User: A phenylalanine flanked by charged and nonpolar side chains marks a mostly helical site on my target, a periplasmic heavy metal sensor from a Betaproteobacteria bacterium. How does this 78-residue minibinder meet it?

Target sequence: MNPIARHHLAAFIVASSTALGVVPAASAQEPRMGMGHHGGPMMQLRGLDLSDAQRDQVFKIFHEQAPAAHEQMKQVHSARQELMKLAAADRFDEARARQAADAQAKALSALALQRAQTMHRVREILTPEQRQRLDERMERGRPRS

Starting binder: MDELFDRLAKLIEENWDDEEARKRALDTLQYILQMMGDIELSDEEFEEIKKEFEENRDDPYEAVKKAFKKYMKIIDKR

Computed backbone of the complex, before any changes:
């Protein structure tokens, strides 16, 4: 019986769908895959030999985007606090809870979009050869070790 | 990657007395760290990281280095 062999794709499950930072219960063991090299697309840039000018441009992109990202994280936090408050109340105000849940979802969606746009802008700075190497690393799902 | 943190430390050093600019630089730090780990840092987690700047006010480069070290510890616990 080989249930684990059919699911080892393990490098794939480390990488990505855990944008919330939580790994599914199937990986309850100590994370051994790429600790220290763990990360999203930003960590995959390390092997691409970026020039000083490219690194300046990447920093500039993050610096330009950071206020918007911070604002969205504030909205996520605020919505979570409101939902916790409503859940603890003597009477459940469904209308306010629905509004808070919708606000949280909107903020998380905006964050996901912003991160994709940030990575897209970073990719525009790369040479075609660097982009191909980046794509190979991300598509294969194996973090560089 | 070390070069991104050097640029961040220089920005903080140049704007240390400007509270608004310092907050913006810390937002940049947070975004970089979250993109590196593909995660969302909780308010508590990022406060721990920000503490390194408060404790190392005289040396923004050391503060950023220690902040990254604290970030790595947080990630290792997850």
């Amino acid at each position: 019986m080989n249930p684990i062999a059919r699911h080892h794709l393990a490098a794939f499950i480390v990488a990505s769908s855990t944008a919330l930072g939580v790994v599914p219960a199937a990986s309850a063991q100590e994370p051994r895959m790429g600790m220290g090299h763990h990360g999203g697309p930003m960590m995959q840039l390390r092997g691409l030999d970026l020039s000083d000018a490219q690194r300046d441009q990447v920093f500039k992109i993050f610096h330009e985007q950071a206020p918007a990202a911070h604002e969205q994280m504030k909205q996520v936090h605020s919505a979570r606090q409101e939902l916790m408050k409503l859940a603890a109340a003597d009477r459940f105000d469904e209308a306010r809870a629905r509004q808070a849940a919708d606000a949280q979802a909107k903020a998380l969606s905006a964050l996901a979009l912003q991160r994709a746009q940030t990575m897209h802008r970073v990719r525009e700075i790369l040479t075609p050869e660097q982009r191909q190497r980046l794509d190979e690393r991300m598509e294969r799902g194996r973090p560089r070790s | 990657m070390d070069e991104l943190f050097d640029r961040l430390a220089k920005l903080i050093e140049e704007n240390w007395d400007d509270e608004e600019a310092r907050k913006r630089a810390l937002d940049t730090l947070q975004y970089i760290l979250q993109m590196m780990g593909d995660i969302e840092l909780s308010d508590e987690e990022f406060e721990e990281i920000k503490k390194e700047f408060e404790e190392n006010r005289d040396d923004p480069y050391e503060a950023v280095k220690k902040a990254f070290k604290k970030y790595m510890k947080i990630i290792d616990k997850r």

Reply: All structures and outcomes here are computed predictions, untested by experiment. That residue is target Phe59, surrounded by binder Leu4, Arg7 and Leu8 from helix 1 and Thr28 and Ile32 from helix 2. Binder Tyr31 and Met35 cover target Phe62, while the following loop and helix 3 reach target Arg115 and His77. Each variant is compared with the parent sequence, the best binder so far.

User: What does L41F do in that loop?

Reply: Predicted affinity is lower. Leucine only grazes target Met73, and phenylalanine only grazes target His77 in a shifted pose. Such faint contacts do not explain the loss.

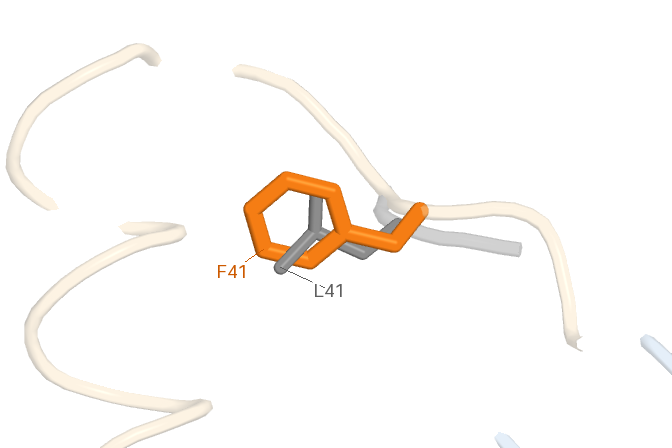
L41F is shown with the old binder laid onto the new pose, the old side chain gray and the new orange; target residues, blue in other close-ups, are too distant to draw. In every panel, a dashed line is a polar contact in that particular model; the description keeps to bonds found in a majority of the models.

User: And D43V, in helix 3?

Reply: Predicted affinity is about the same. The pose shifts, and valine keeps the aspartate's packing against target His77 but loses its hydrogen bond, which suggests that bond is dispensable.

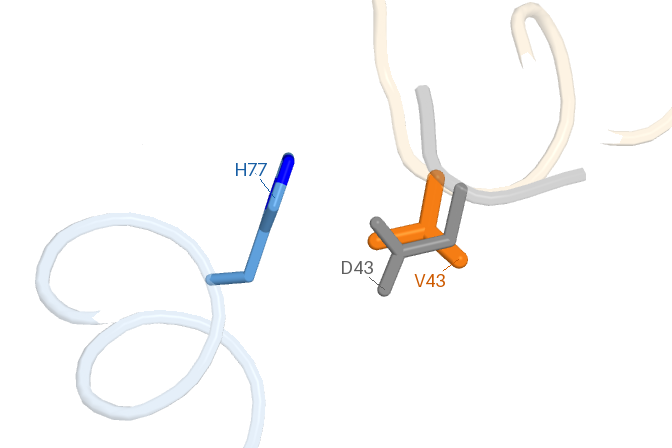
D43V is shown beside target His77.

User: What about I39K in the loop?

Reply: This variant is predicted to bind more weakly. The backbone of binder Ile39 hydrogen-bonds to target Arg115, whereas lysine makes no lasting contact. The pose moves and Arg115 bonds to the backbone of binder Gln34 instead. Isoleucine may help shape the loop.

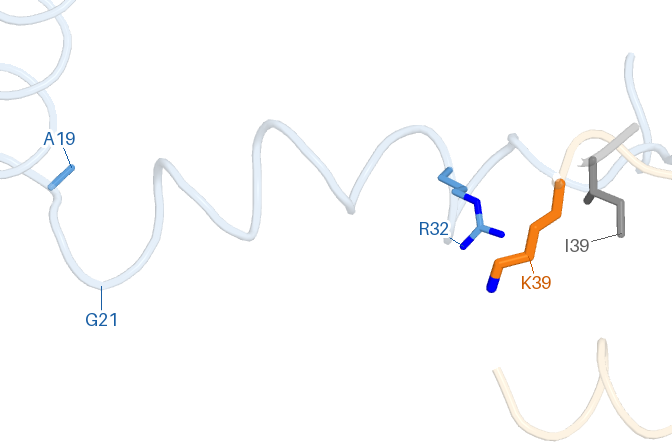
I39K is shown with target Ala19, Gly21 and Arg32.

User: How do Y31R and I32F fare together in helix 2?

Reply: They lower predicted affinity. Binder Tyr31 lies against target Phe62, Gln65, Ala66 and Ala69 and hydrogen-bonds to Thr118, while binder Ile32 touches target Phe59 and Phe62. The variant docks differently, with neither new residue holding a contact. A charge may suit this largely nonpolar patch poorly, but either substitution could be responsible.

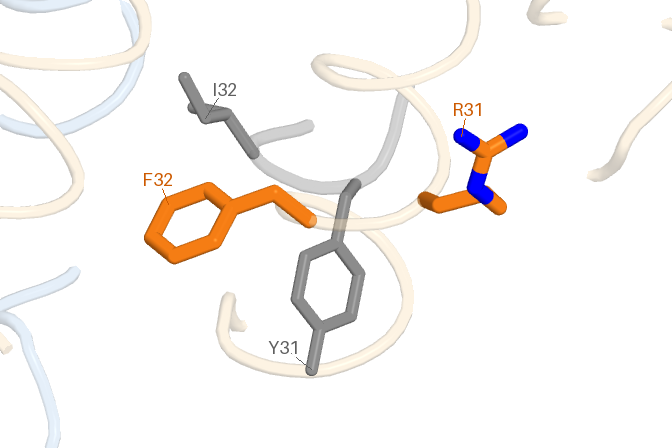
Y31R and I32F are shown with the old binder laid onto the new pose.

User: What about G37L in helix 2 with I75V in helix 4?

Reply: The pair is predicted to bind more weakly. Leucine brushes target Gly39 and Gly40 as glycine does, and valine loses faint contact with target Met35 and His38. New contacts form elsewhere, but binder Ile39 loses its bond to target Arg115, perhaps because the loop rearranges.

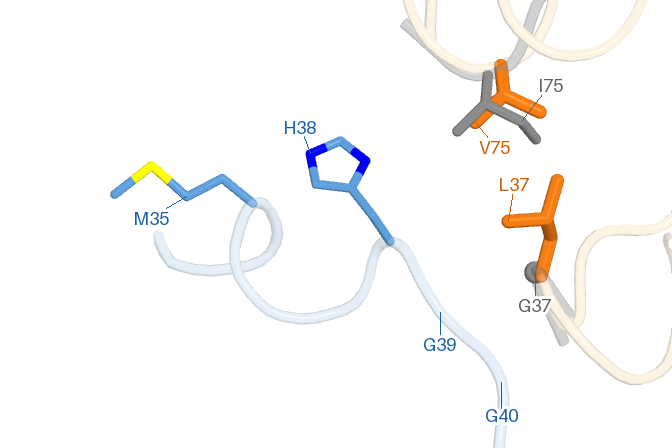
G37L and I75V are shown with target Met35, His38, Gly39 and Gly40.

User: And R7V, in helix 1?

Reply: Predicted affinity is lower. Arginine forms a salt bridge with target Asp56, hydrogen-bonds to the Asp52 backbone and rests against Arg55 and Phe59. Valine keeps only the Phe59 contact in a shifted pose, so length and charge probably both matter.

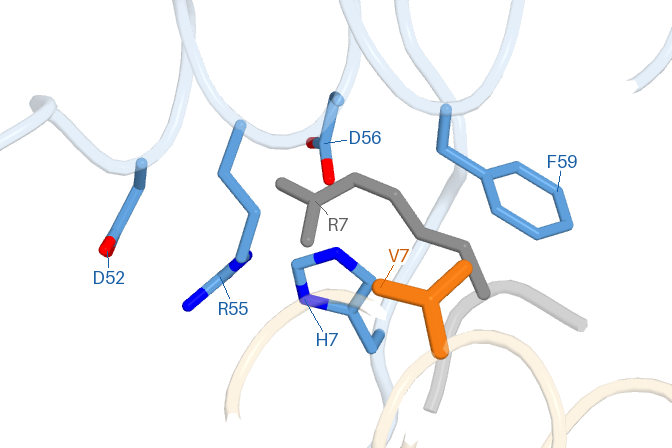
R7V is shown with target Asp52, Arg55, Asp56 and Phe59.

User: What happens with E3D in helix 1 and F68Y in helix 4?

Reply: This variant is predicted to bind more tightly and becomes the parent sequence. Binder Glu3 simply rests against target Arg55, while the shorter aspartate adds a salt bridge. Binder Tyr68 skims target Arg46, where phenylalanine has no stable contact, and binder Leu4 gains target Met42. The salt bridge is a plausible cause, though neither substitution is tested alone.

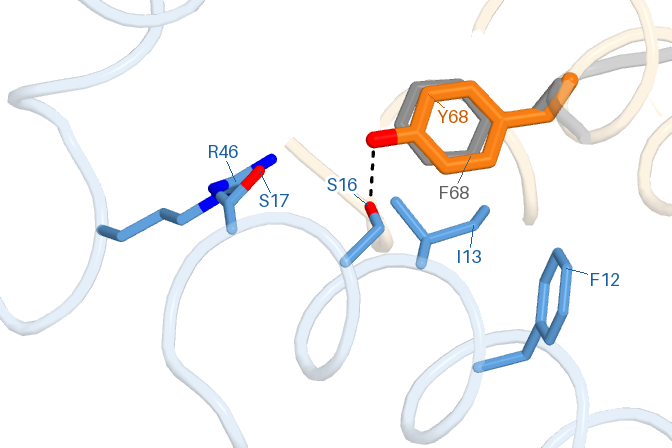
F68Y is shown with target Phe12, Ile13 and Arg46, the old binder laid onto the new pose.

User: What does R7Q do?

Reply: Predicted affinity is far lower. No reliable pose emerges, so the new contacts are unknown. Glutamine, like valine, cannot form arginine's salt bridge with target Asp56, which may underlie both losses.

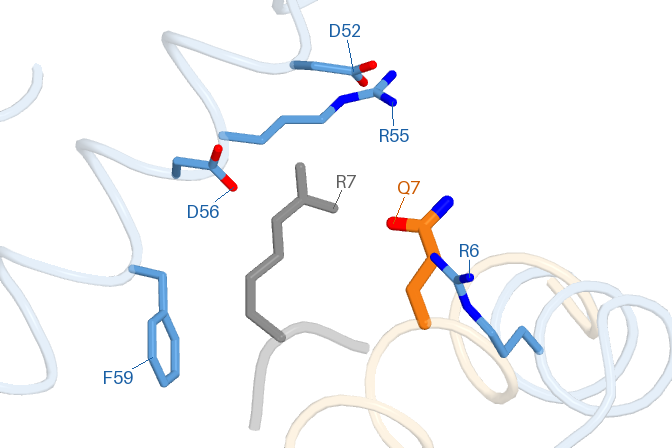
R7Q is laid onto the earlier pose, with target Asp52, Arg55, Asp56 and Phe59.

User: And P60L, in helix 4?

Reply: It is predicted to bind more weakly. Neither residue holds a target contact, yet the pose shifts and the binder loses some packing on target Met42, His63 and Ala66. The effect is presumably indirect.

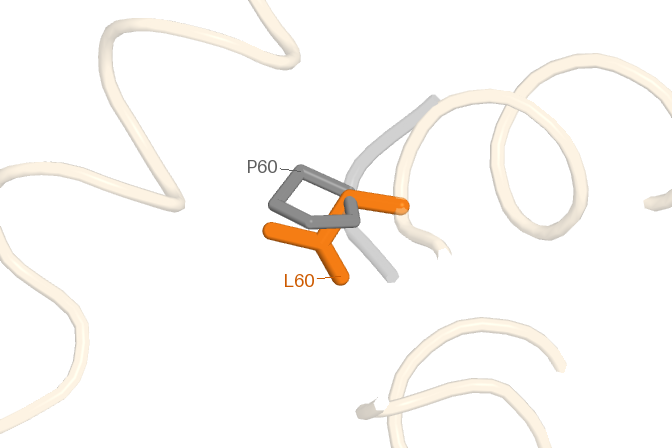
P60L is shown with the old binder laid onto the new pose.

User: How about a polar residue there, P60N?

Reply: Predicted affinity is much lower. Asparagine also stays clear of the target, the pose moves, and binder Glu40 leaves target Met73. Contacts explain little here; proline may help set the binder's own shape.

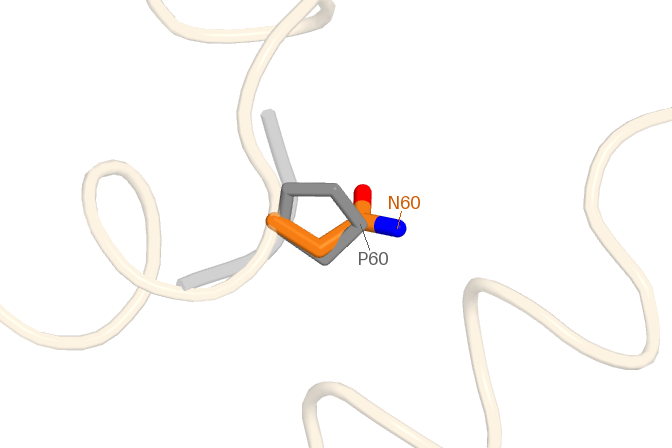
P60N is shown with the old binder overlaid on the new pose.

User: What about L4W in helix 1 with E40R in the loop?

Reply: The variant is predicted to bind far more weakly. Tryptophan keeps leucine's contacts with target Met42, Val58 and Phe59 and adds Arg55, while arginine loses glutamate's packing on target Met73. The pose shifts, breaking hydrogen bonds to target Asp52 and His77. Extra bulk or a positive charge near target Arg115 could be responsible.

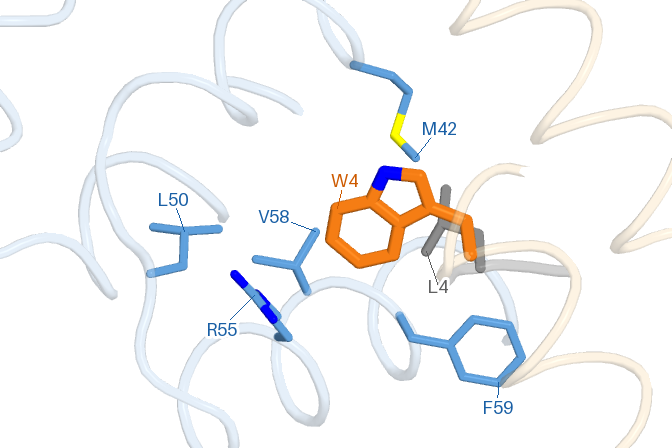
L4W is shown with target Met42, Arg55, Val58 and Phe59, the old binder laid onto the new pose.

User: And E40D alone?

Reply: Predicted affinity is essentially unchanged. Aspartate trades packing on target Met73 for a salt bridge with Arg115, so either acid seems acceptable. The parent sequence keeps Glu40.

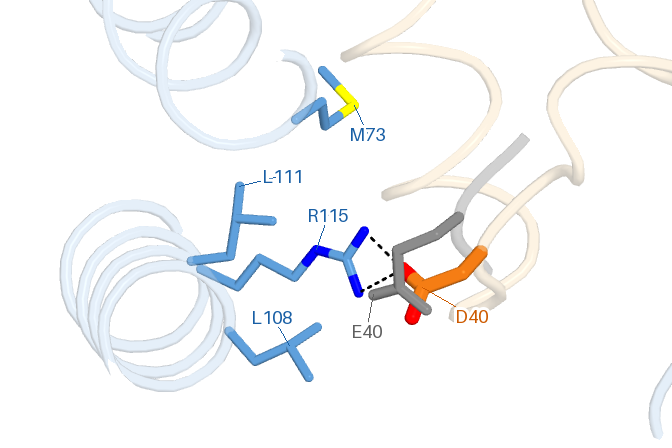
E40D is shown with target Met73, Leu108, Leu111 and Arg115.

User: What does D43E do?

Reply: Predicted affinity is higher, and the substitution joins the parent sequence. Glutamate still lies against target His77 but hydrogen-bonds to target Gln81 instead. Its extra methylene probably reaches a partner that aspartate and valine cannot.

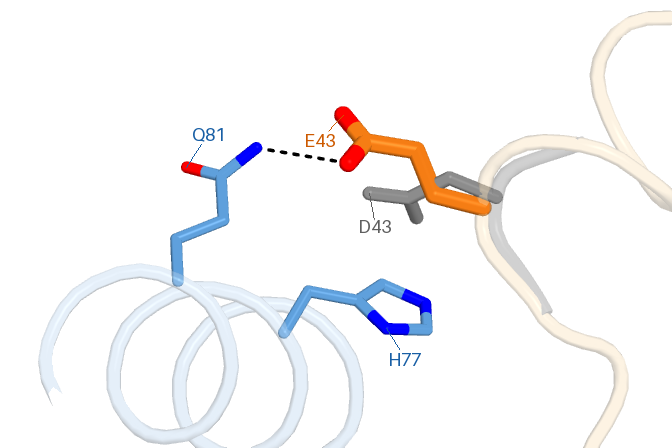
D43E is shown with target His77 and Gln81.

User: How about Q30F, in helix 2?

Reply: It is predicted to bind more tightly and is carried forward. Glutamine's hydrogen bond to target His70 disappears, and phenylalanine has no persistent target contact. In the shifted pose, however, binder Arg24 gains a hydrogen bond to target His63, and the binder's Glu43 backbone gains one to target His77. The benefit appears indirect.

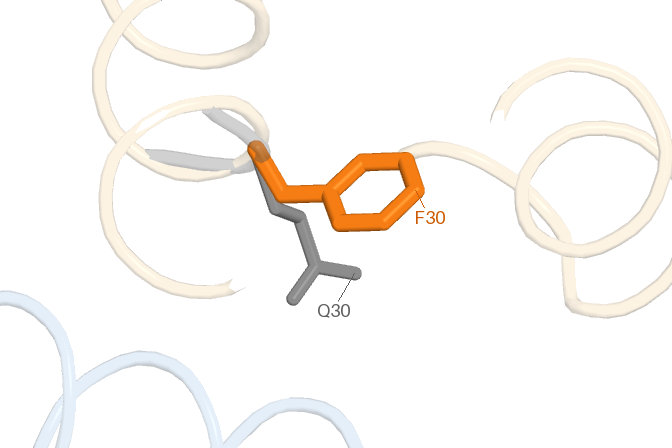
Q30F is shown with the old binder laid onto the new pose.

User: And M36L, further along that helix?

Reply: Predicted affinity stays about level, so methionine remains. Leucine keeps the contact with target Met43 but loses Met42 and a backbone hydrogen bond with Gly40. New packing of binder Met1 on target Met43 may compensate.

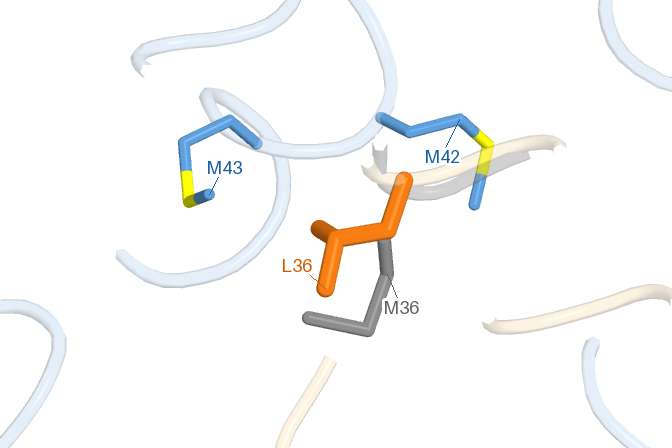
M36L is shown with target Met42 and Met43.

User: What about A9G in helix 1 with F46K in helix 3?

Reply: Together they give far lower predicted affinity. Binder position 9 holds no target contact either way. Binder Phe46 rests on target His77, whereas lysine merely brushes Met73 in a shifted pose. Lost aromatic packing or a helix loosened by glycine could each contribute.

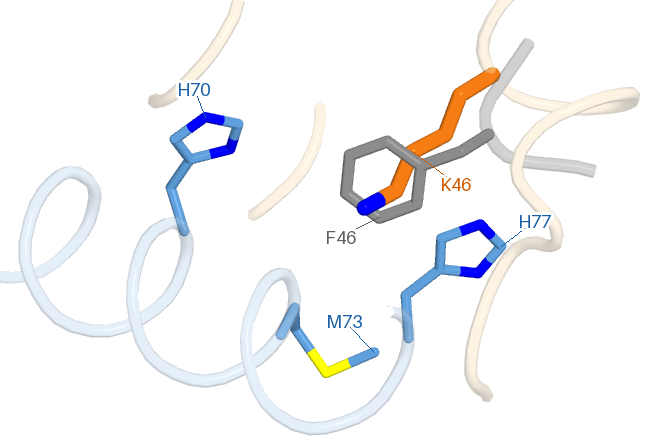
F46K is shown with target His70, Met73 and His77.

User: And L8I in helix 1 with Q34A in helix 2?

Reply: This pair is predicted to bind much more weakly. Isoleucine keeps leucine's contact with target Phe59, but alanine loses glutamine's packing on target Met73. The pose shifts, separating binder Tyr31 and Ile39 from target Arg115 and binder Met35 from target Thr118. The two substitutions' effects cannot be separated.

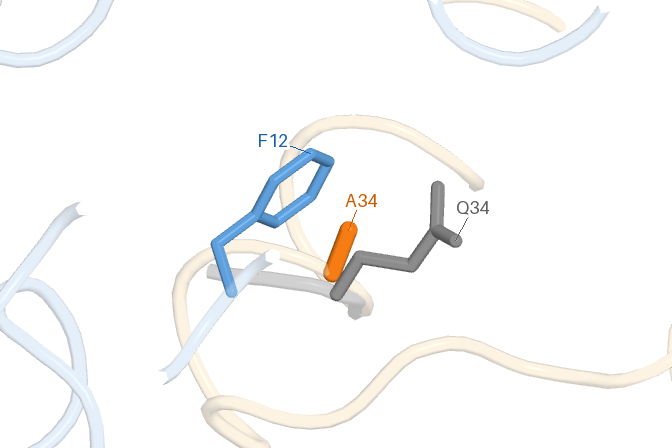
Q34A is shown with target Phe12, the old binder laid onto the new pose.

User: Which design is best overall?

Reply: The one carrying E3D, Q30F, D43E and F68Y. Its predicted affinity is far higher than the starting binder's, and its interface is modelled with confidence.

Final binder: MDDLFDRLAKLIEENWDDEEARKRALDTLFYILQMMGDIELSEEEFEEIKKEFEENRDDPYEAVKKAYKKYMKIIDKR

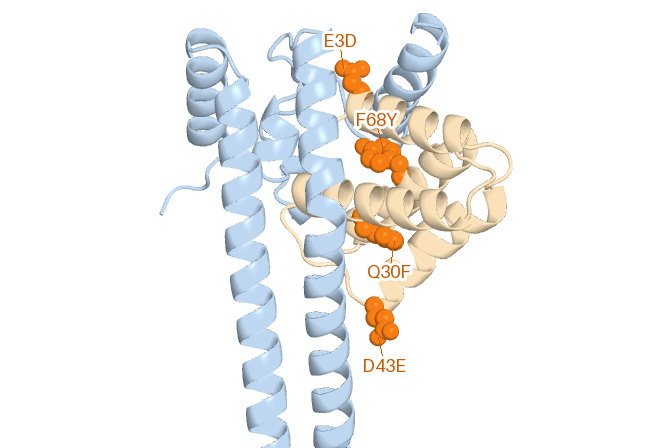
The final complex shows the target in pale blue and the binder in pale orange, with substituted side chains as orange spheres.

User: What does this target want from a binder?

Reply: The predictions favor a largely nonpolar core: binder Leu4, Leu8, Leu11, Tyr31, Ile32 and Met35 over target Phe59 and Phe62. Around it, they favor an arginine at binder position 7 for target Asp56, an acid at 40 near target Arg115, and a glutamate at 43 long enough to reach target Gln81. Binder Asp3 pairs with target Arg55, though its benefit is seen only alongside Tyr68. Binder Arg24 and Thr28 hydrogen-bond to target His63, and binder Phe30 seems to help through the pose.

They disfavor shorter, neutral residues at binder position 7, lysine at 39, phenylalanine at 41, and replacing Pro60, even though it lies off the interface. Paired substitutions also suggest, less directly, avoiding positive charge at binder positions 31, 40 and 46, extra bulk at 4 and 32, and a trimmed side chain at 34.